# Side-chain changes in a nanobody against a bacterial oxidoreductase domain protein

The surface covered by this nanobody included a stretch of beta strand with an accessible backbone, neighboring helices bearing tyrosine and methionine side chains, and a loop of mixed aromatic and charged residues. It belonged to the target, a bacterial aldehyde ferredoxin oxidoreductase C-terminal domain-containing protein.

Target sequence: MKHELWTEGEKSQTFCLSGPRGDSARGLLGPGAKLAWTCEASSYFEAMTKYYEYMGWGEYKSGFPEQDKKTYKELGWE

Starting nanobody (VHH, 118 residues): EVQLVESGGGLVQPGGSLTLSCAASGFTFIDYEMAWYRQAPGKKRELVAGVIGSSITYYMDSVKGRFTISRDNAKNSVYLQMNSLRAEDTAVYYCAAIENIVGNKIYWGQGTLVTVSS

Backbone model:
């Protein structure tokens, strides 16, 4: 599934799913928000791993790795 | 409104220690993952340490054993104890509050400068 990174200057950044499942997160964006990056991933864990690599933050360390590693197909989302 | 105010930065000799503090307001503090990031001149901002819930912590490899993150949920504060400081630790340090409920959103503080110089 496609994921989006939105930035709001130096105040915040938001990483979320494209499409309806990301609508709540995008709904909180202000008028100056800019789409900075996108990626494809099959799970939240894979998406966050790509995001951390893109940002140069090293390895993604999840508090809930068993939940995050479930694929979107396993969740019935695709 | 989410607000994060860092303090405790300054000039320190190599091998010295500093404690960074971050006072948080405008959100339910315990529900957020808290982290410290740093940005050296000409470098990308990098993750230093984080804390999830009350006690789950993680660190970048280069700071393990030297830095300790902690949080005080009663004071809405997060701390970074930095020991055995090195010149490569020189950076602006940013407090971050991370919301993971509907995706991942990071709120940034203004930063506090740490300079490690002989």
């Amino acid at each position: 599934m496609k994921h989006e990174l939105w930035t709001e200057g130096e105040k915040s950044q938001t990483f979320c799913l494209s499409g309806p499942r990301g609508d709540s997160a995008r709904g909180l964006l202000g008028p100056g928000a800019k789409l900075a990056w996108t990626c494809e991933a099959s799970s939240y864990f894979e998406a966050m791993t790509k995001y951390y690599e893109y940002m140069g933050w090293g390895e993604y360390k999840s508090g809930f790795p068993e939940q995050d590693k479930k694929t979107y197909k396993e969740l019935g989302w695709e | 409104e989410v607000q994060l105010v860092e303090s405790g930065g300054g000039l320190v000799q190599p091998g010295g220690s500093l404690t960074l503090s971050c006072a948080a307001s405008g959100f339910t503090f315990i529900d957020y993952e808290m982290a410290w990031y740093r940005q050296a001149p000409g470098k990308k901002r990098e993750l230093v340490a984080g804390v999830i819930g009350s006690s789950i912590t993680y660190y970048m490899d280069s700071v393990k054993g030297r830095f300790t993150i902690s949080r005080d949920n009663a004071k809405n504060s997060v701390y970074l104890q930095m020991n055995s400081l090195r010149a490569e630790d020189t950076a602006v340090y940013y407090c971050a509050a991370i919301e993971n409920i509907v995706g991942n959103k990071i709120y940034w503080g203004q930063g506090t400068l740490v300079t490690v110089s002989s």

All structures and binding effects here came from computation rather than experiment. Residues are numbered sequentially along each chain, not by an antibody scheme. Each design made one change to the binder and was compared with the baseline, the best design up to that point.

## 1. Aspartate in place of Asn100

Asn100, in the binder's CDR3, made a hydrogen bond to Tyr44 on a target helix. With aspartate there, the predicted grip on the target was looser than before, and asparagine stayed.

The variant could not be placed reliably on the target. Aspartate has nearly the shape of asparagine, so the likely trouble was the added negative charge or the loss of the amide's hydrogen-bond donor.

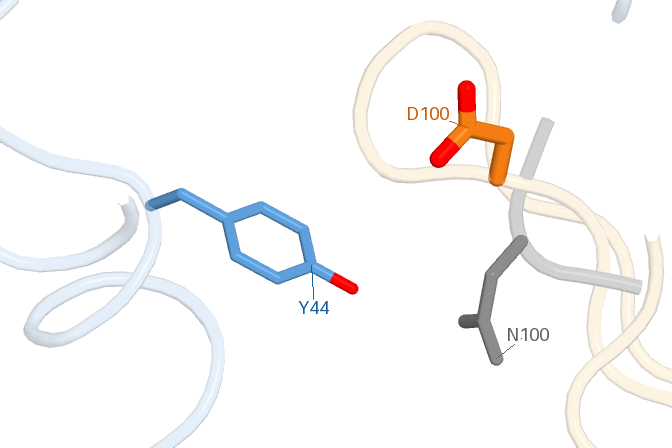
Aspartate in place of Asn100 beside target Tyr44, with the old side chain gray, the new one orange and the target blue. Throughout, dashed lines are the polar contacts of just the one model drawn; the discussion ignores those that don't recur across predictions.

## 2. Arginine in place of Tyr58

Tyr58, in CDR2, lay against Lys61 in the target's loop. Introduced into the baseline, arginine produced a loss in computed binding and was set aside.

No dependable arrangement of the complex emerged. An aromatic ring makes a good surface for a lysine's hydrocarbon stem, whereas arginine probably brought one positive charge up against another.

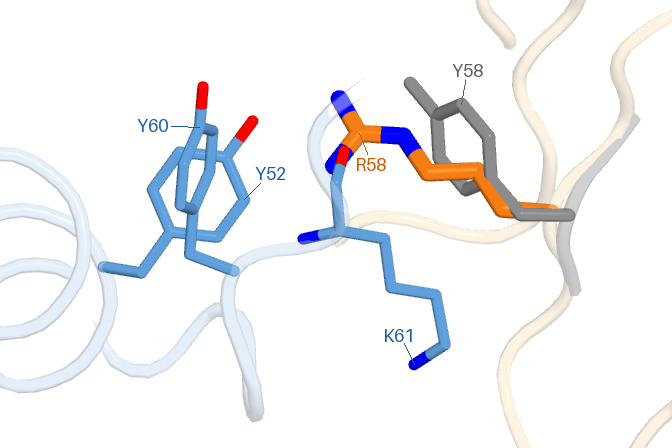
Arginine in place of Tyr58, overlaid on the earlier design's pose, with target Tyr52, Tyr60 and Lys61.

## 3. Serine in place of Asn104

Asn104, in CDR3, formed a backbone-to-backbone hydrogen bond with target Phe15 and rested against target Met48. Once serine was substituted, the binder was predicted to bind more loosely, so the baseline stood.

The new contacts were uncertain. Serine could in principle make the same backbone bond, which suggested that its shorter side chain covered too little of the target's methionine.

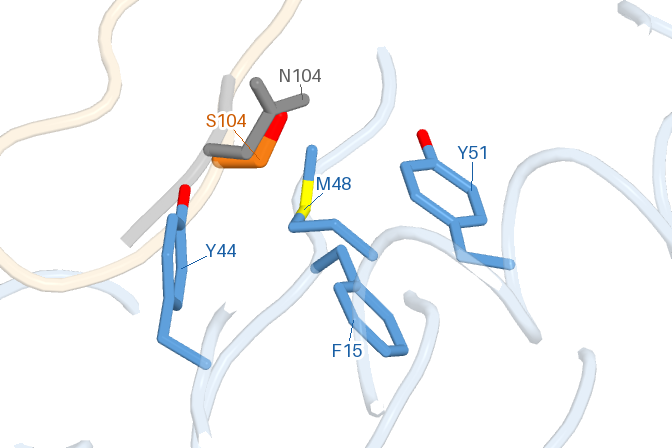
Serine in place of Asn104, with target Phe15, Tyr44, Met48 and Tyr51.

## 4. Leucine in place of Asn104

Leucine replaced the same asparagine beside target Phe15 and Met48, offering a nonpolar side chain of similar size. The modelled complex held together less tightly than the baseline, and the change was dropped.

Its geometry was too doubtful to interpret. Leucine ordinarily sits well against methionine, so hydrophobicity alone was apparently not enough, and shape may have mattered.

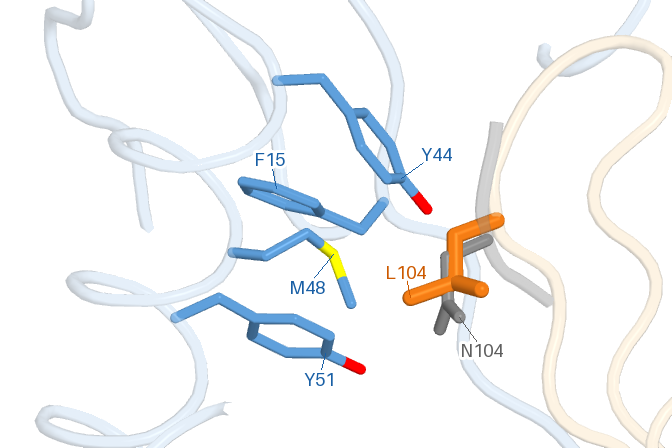
Leucine in place of Asn104, among target Phe15, Tyr44, Met48 and Tyr51.

## 5. Tryptophan in place of Lys105

Lys105, in CDR3, formed a salt bridge with Glu8 on a target strand. Tryptophan in its place left the binder's predicted hold looser than the baseline's, and lysine was kept.

The calculation gave no trustworthy placement. The change removed a positive charge near an acidic residue and put a rigid ring where a flexible chain had been, and either could have contributed.

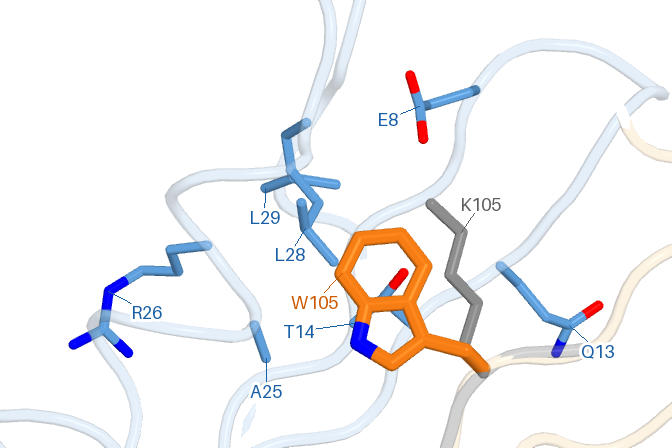
Tryptophan in place of Lys105, overlaid on the earlier design's pose, with target residues including Glu8, Thr14 and Leu28.

## 6. Glutamate in place of Lys105

Glutamate reversed the charge of the lysine that paired with target Glu8. This weakened computed binding, and the starting design remained the baseline.

Again the contacts could not be read, but repulsion between two carboxylates was a reasonable inference. Glutamate is not bulky, so the missing positive charge was the simplest explanation it shared with tryptophan.

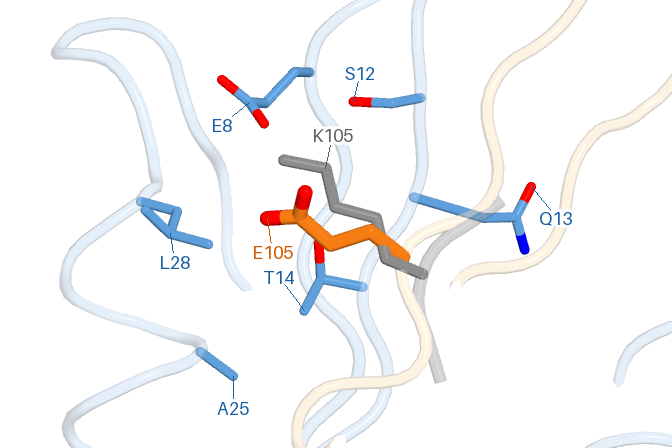
Glutamate in place of Lys105, overlaid on the earlier design's pose, with target residues including Glu8, Ser12 and Thr14.

## 7. Alanine in place of Ile106

Ile106, in CDR3, paired its backbone with that of target Gln13 and leaned on target Trp57. The alanine variant's expected grip was looser than before, and it was not carried forward.

No clear binding mode was found. A lone methyl group probably could not cover the target's indole ring as a larger aliphatic side chain did.

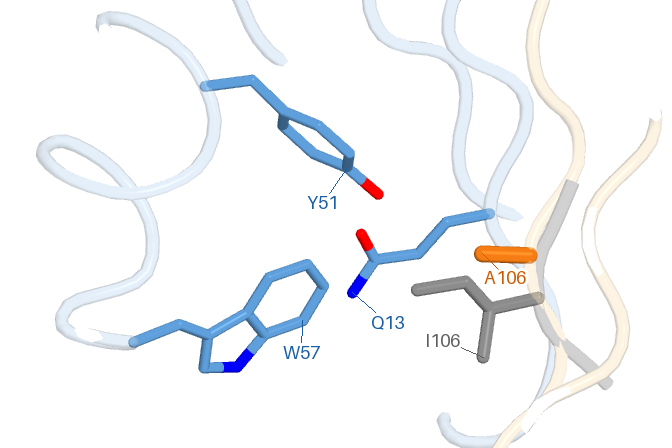
Alanine in place of Ile106, with target Gln13, Tyr51 and Trp57.

## 8. Leucine in place of Ile106

Leucine kept the volume of the isoleucine beside target Gln13 and Trp57 but moved the branch one carbon outward. Introduced into the baseline, it produced a gain in predicted binding, and this design became the new baseline.

Leu106 made the same backbone bond to target Gln13 and still lay against target Trp57, so the contacts did not explain the gain. The different branching may have fitted the ring more comfortably.

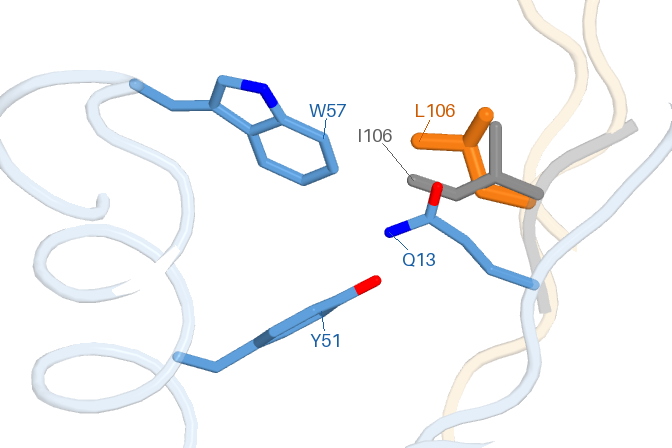
Leucine in place of Ile106, beside target Gln13, Tyr51 and Trp57.

## 9. Lysine in place of Gly103

Gly103, in CDR3, only grazed target Phe15 and Tyr44. With lysine installed, the binder was computed to bind far more loosely, and glycine was retained.

The variant had no well-defined position on the target. Glycine can matter while touching very little, because it fits tight spaces and permits backbone angles that other residues resist. Either property might have been needed here.

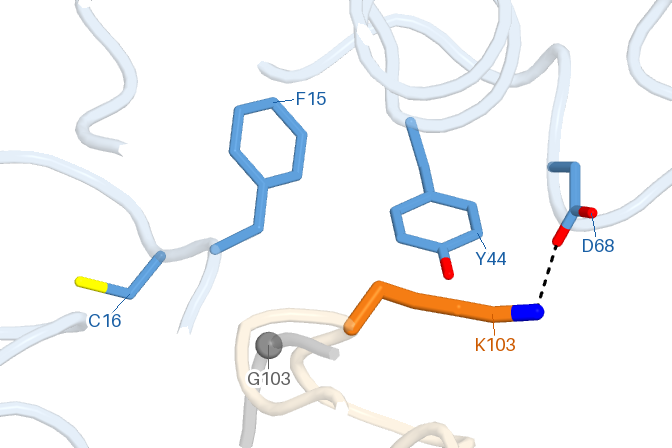
Lysine in place of Gly103, with target Phe15, Cys16, Tyr44 and Asp68.

## 10. Aspartate in place of Asn104

Aspartate put a charge on the residue that bonded to the backbone of target Phe15 and touched target Met48. The complex was predicted to be much less tight than the baseline, which stayed as it was.

The modelled arrangement was unreliable. A plausible cost was stripping water from a carboxylate next to a methionine, which offers no compensating charge.

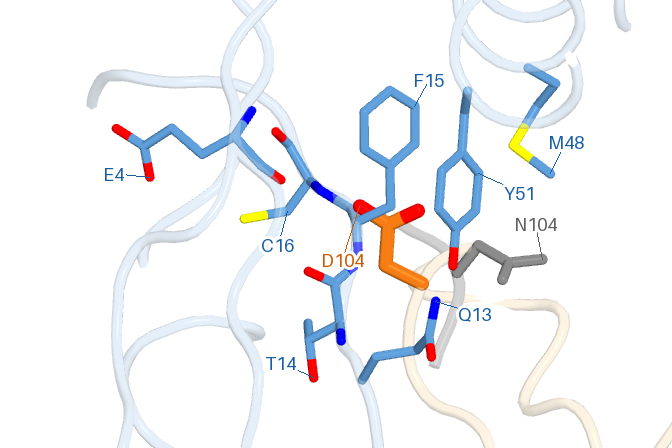
Aspartate in place of Asn104, overlaid on the earlier design's pose, with target residues including Glu4, Phe15, Met48 and Tyr51.

## 11. Leucine in place of Asn100

Leucine replaced the amide that hydrogen-bonded to target Tyr44 with a hydrocarbon of similar size. It left the computed hold far looser than the baseline's and was discarded.

No contacts could be assigned with confidence. Leucine's side chain cannot form hydrogen bonds, and together with the aspartate result at this position, that suggested a need for a polar but neutral group.

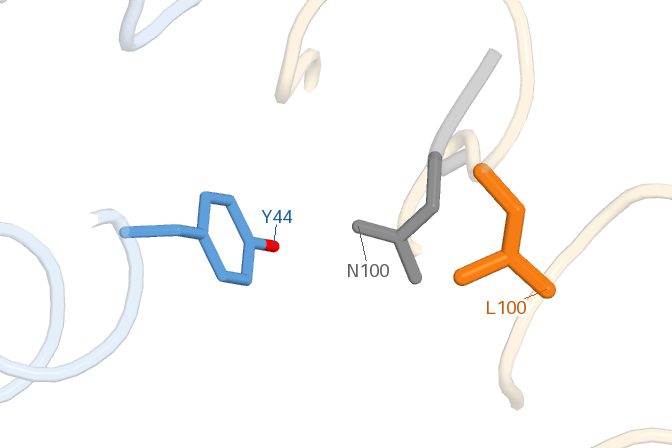
Leucine in place of Asn100, beside target Tyr44.

## 12. Tyrosine in place of Asn104

Tyrosine brought an aromatic ring to the position where asparagine met target Phe15 and Met48. It strengthened predicted binding and joined Leu106 in the baseline.

Tyr104 kept the backbone bond to target Phe15 and the contact with target Met48, and it also reached target Tyr51. A long, flat ring probably covered this helical surface better than the smaller side chains could. Elsewhere, a hydrogen bond involving backbone between binder Arg45 and target Trp57 disappeared, without cancelling the gain.

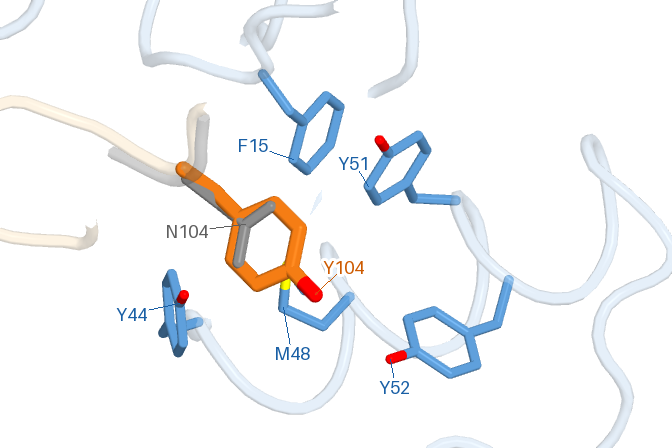
Tyrosine in place of Asn104, with target Phe15, Tyr44, Met48, Tyr51 and Tyr52.

## 13. Arginine in place of Lys105

Arginine preserved the positive charge of the lysine that bridged to target Glu8. The variant's modelled grip was no tighter or looser than before, so lysine stayed.

Arg105 gave up the salt bridge and lay against target Thr14 and Leu28. The new packing may have offset the lost pairing, or a positive charge in the neighborhood may have been sufficient. Either reading fitted the losses with tryptophan and glutamate.

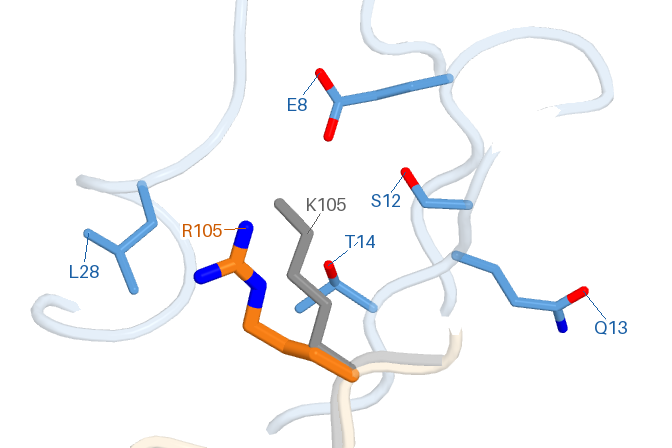
Arginine in place of Lys105, with target Glu8, Ser12, Gln13, Thr14 and Leu28.

## 14. Asparagine in place of Tyr107

Tyr107, in CDR3, rested on Ser12 of the target strand. Putting asparagine into the baseline here produced no net change in computed binding, and tyrosine was kept.

Asn107 made only glancing contact with target Lys11 and Ser12. The ring's packing against a small polar residue had apparently contributed little.

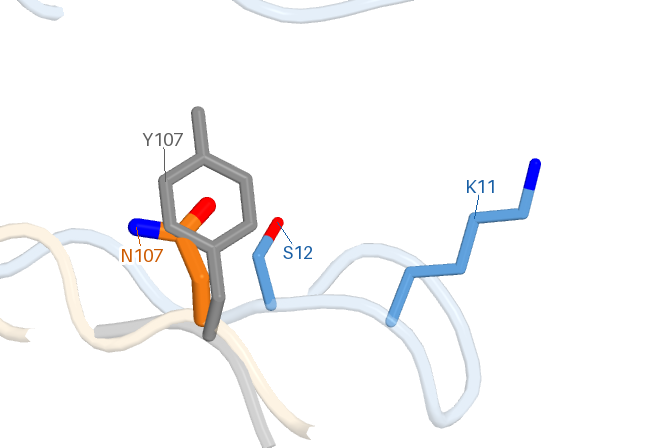
Asparagine in place of Tyr107, beside target Lys11 and Ser12.

## 15. Tyrosine in place of Asn100

Tyrosine offered a hydroxyl on a large ring where asparagine had hydrogen-bonded to target Tyr44. With this change, the binder was expected to bind far more loosely, and the baseline was unaltered.

The variant did not settle convincingly on the target. Although tyrosine is neutral and can form hydrogen bonds, its hydroxyl lies much farther from the backbone. All three replacements thus pointed toward a compact, uncharged amide at this position.

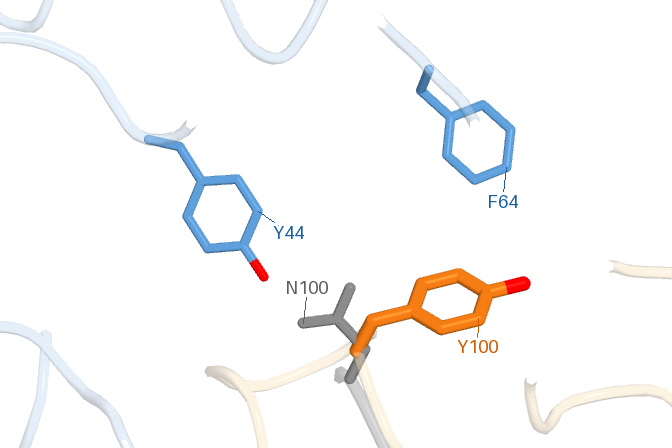
Tyrosine in place of Asn100, with target Tyr44 and Phe64.

## 16. Phenylalanine in place of Val102

Val102, in CDR3, sat against Ser24 and Ala25 on a target helix. The complex with the phenylalanine variant was predicted to be about as tight as the baseline, so valine remained.

Phe102 kept those contacts and extended to target Leu28. The site seemed open enough to accept a ring without rewarding the extra coverage.

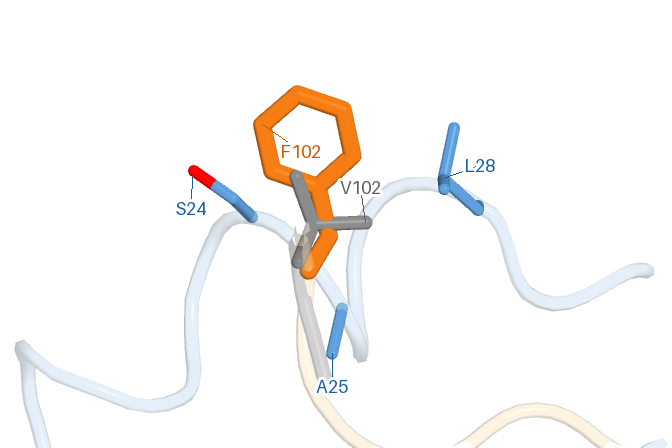
Phenylalanine in place of Val102, with target Ser24, Ala25 and Leu28.

## 17. Valine in place of Ile52

Ile52, in CDR2, touched Phe64 in the target's loop, and valine shortened it by one carbon. The change greatly strengthened predicted binding and entered the baseline alongside Tyr104 and Leu106.

Val52 still touched target Phe64, and the new contacts appeared around it: binder Ile56 met target Gly63, and binder Tyr58 met target Ser62. The smaller side chain may have let CDR2 settle closer along the loop. Binder Asp61 also came near target Glu59, a pairing of like charges that was apparently outweighed.

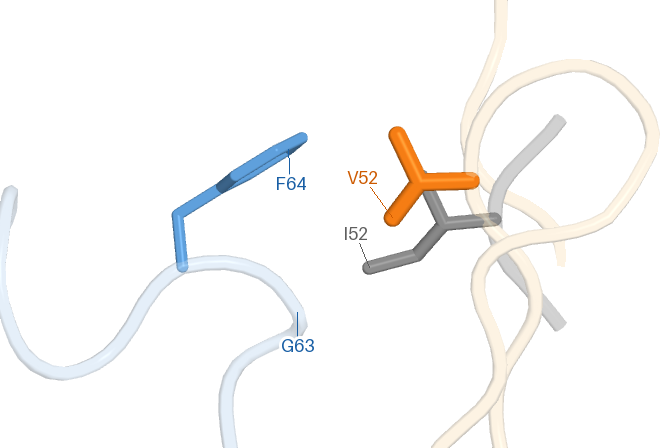
Valine in place of Ile52, beside target Gly63 and Phe64.

## 18. Threonine in place of Val102

Threonine exchanged a methyl group for a hydroxyl on the valine facing target Ser24 and Ala25. It left the computed hold about as it was and was not adopted.

Thr102 packed against target Ser24 but no longer Ala25, while binder Tyr104 gained a hydrogen bond to target Tyr52. These shifts may have balanced, though the phenylalanine result also suggested that position 102 was simply tolerant.

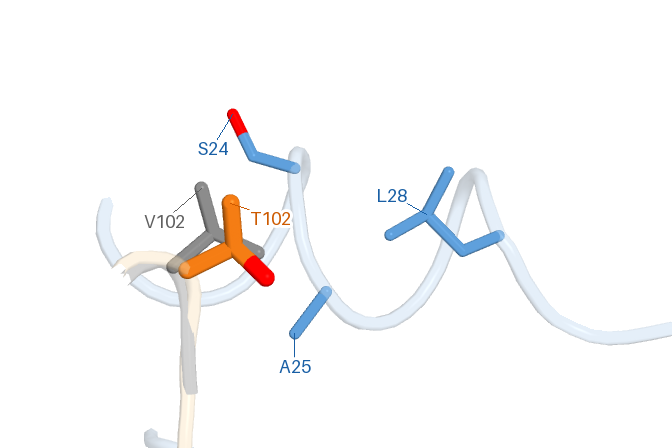
Threonine in place of Val102, with target Ser24, Ala25 and Leu28.

## 19. Threonine in place of Tyr104

Tyr104 bonded to the backbone of target Phe15 and lay across target Met48 and Tyr51. The threonine variant's predicted grip was far looser than before, and tyrosine stayed.

Thr104 preserved the backbone bond and added a hydrogen bond to target Tyr44, but it lost the packing against target Met48 and Tyr51. The new polar contact was probably a poor exchange for the ring's coverage of the helix.

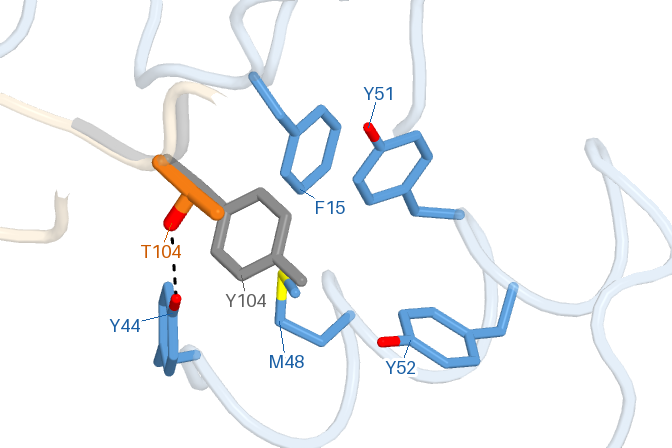
Threonine in place of Tyr104, with target Phe15, Tyr44, Met48, Tyr51 and Tyr52.

## The best design

Design 17 was the best overall, carrying valine in place of Ile52, tyrosine in place of Asn104 and leucine in place of Ile106. Its predicted binding was far better than that of the starting nanobody, and its interface was modelled with moderate confidence.

Final sequence: EVQLVESGGGLVQPGGSLTLSCAASGFTFIDYEMAWYRQAPGKKRELVAGVVGSSITYYMDSVKGRFTISRDNAKNSVYLQMNSLRAEDTAVYYCAAIENIVGYKLYWGQGTLVTVSS

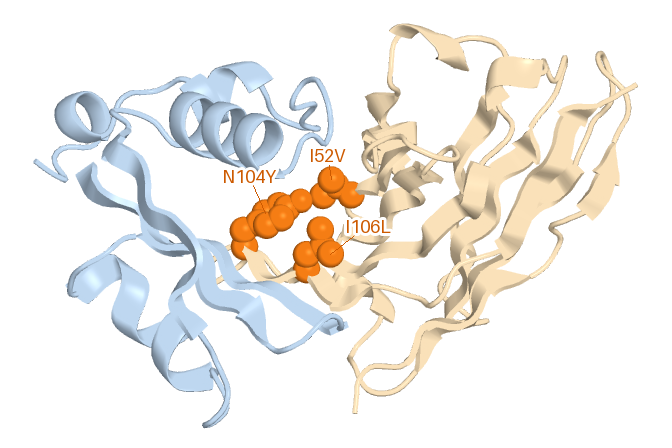
The whole final complex, with the target pale blue, the binder pale orange and the side chains that differ from the start as orange spheres.

## What this target wants from a binder

The predictions favored a binder that ran its backbone along the target's strand, with Tyr104, Leu106 and Trp108 hydrogen-bonded to target Phe15, Gln13 and Lys11, respectively. Target Trp57 was a hub, contacted by binder Leu106 and by framework residues Tyr37, Leu47 and Trp108. Binder Glu1 and Asp61 added salt bridges to target Lys11 and Lys61, although none of these framework positions was varied.

In CDR3, the favored side chains were tyrosine at 104 to span target Met48 and Tyr51, leucine at 106 against target Trp57, and lysine or arginine at 105 near target Glu8. Asparagine was preferred at 100, facing target Tyr44, and glycine at 103, where only lysine was tried against it. In CDR2, the predictions favored valine over isoleucine at 52 against target Phe64, and tyrosine over arginine at 58 against target Lys61. Binder positions 102 and 107 tolerated the replacements tried.

The calculations argued against negative charge at binder positions 100, 104 and 105, against leucine or tyrosine at 100, and against tryptophan at 105. They also disfavored small side chains at 104 and 106, and leucine at 104. Overall, they favored side chains matched in shape and charge to each patch of the target over bulk or hydrophobicity alone.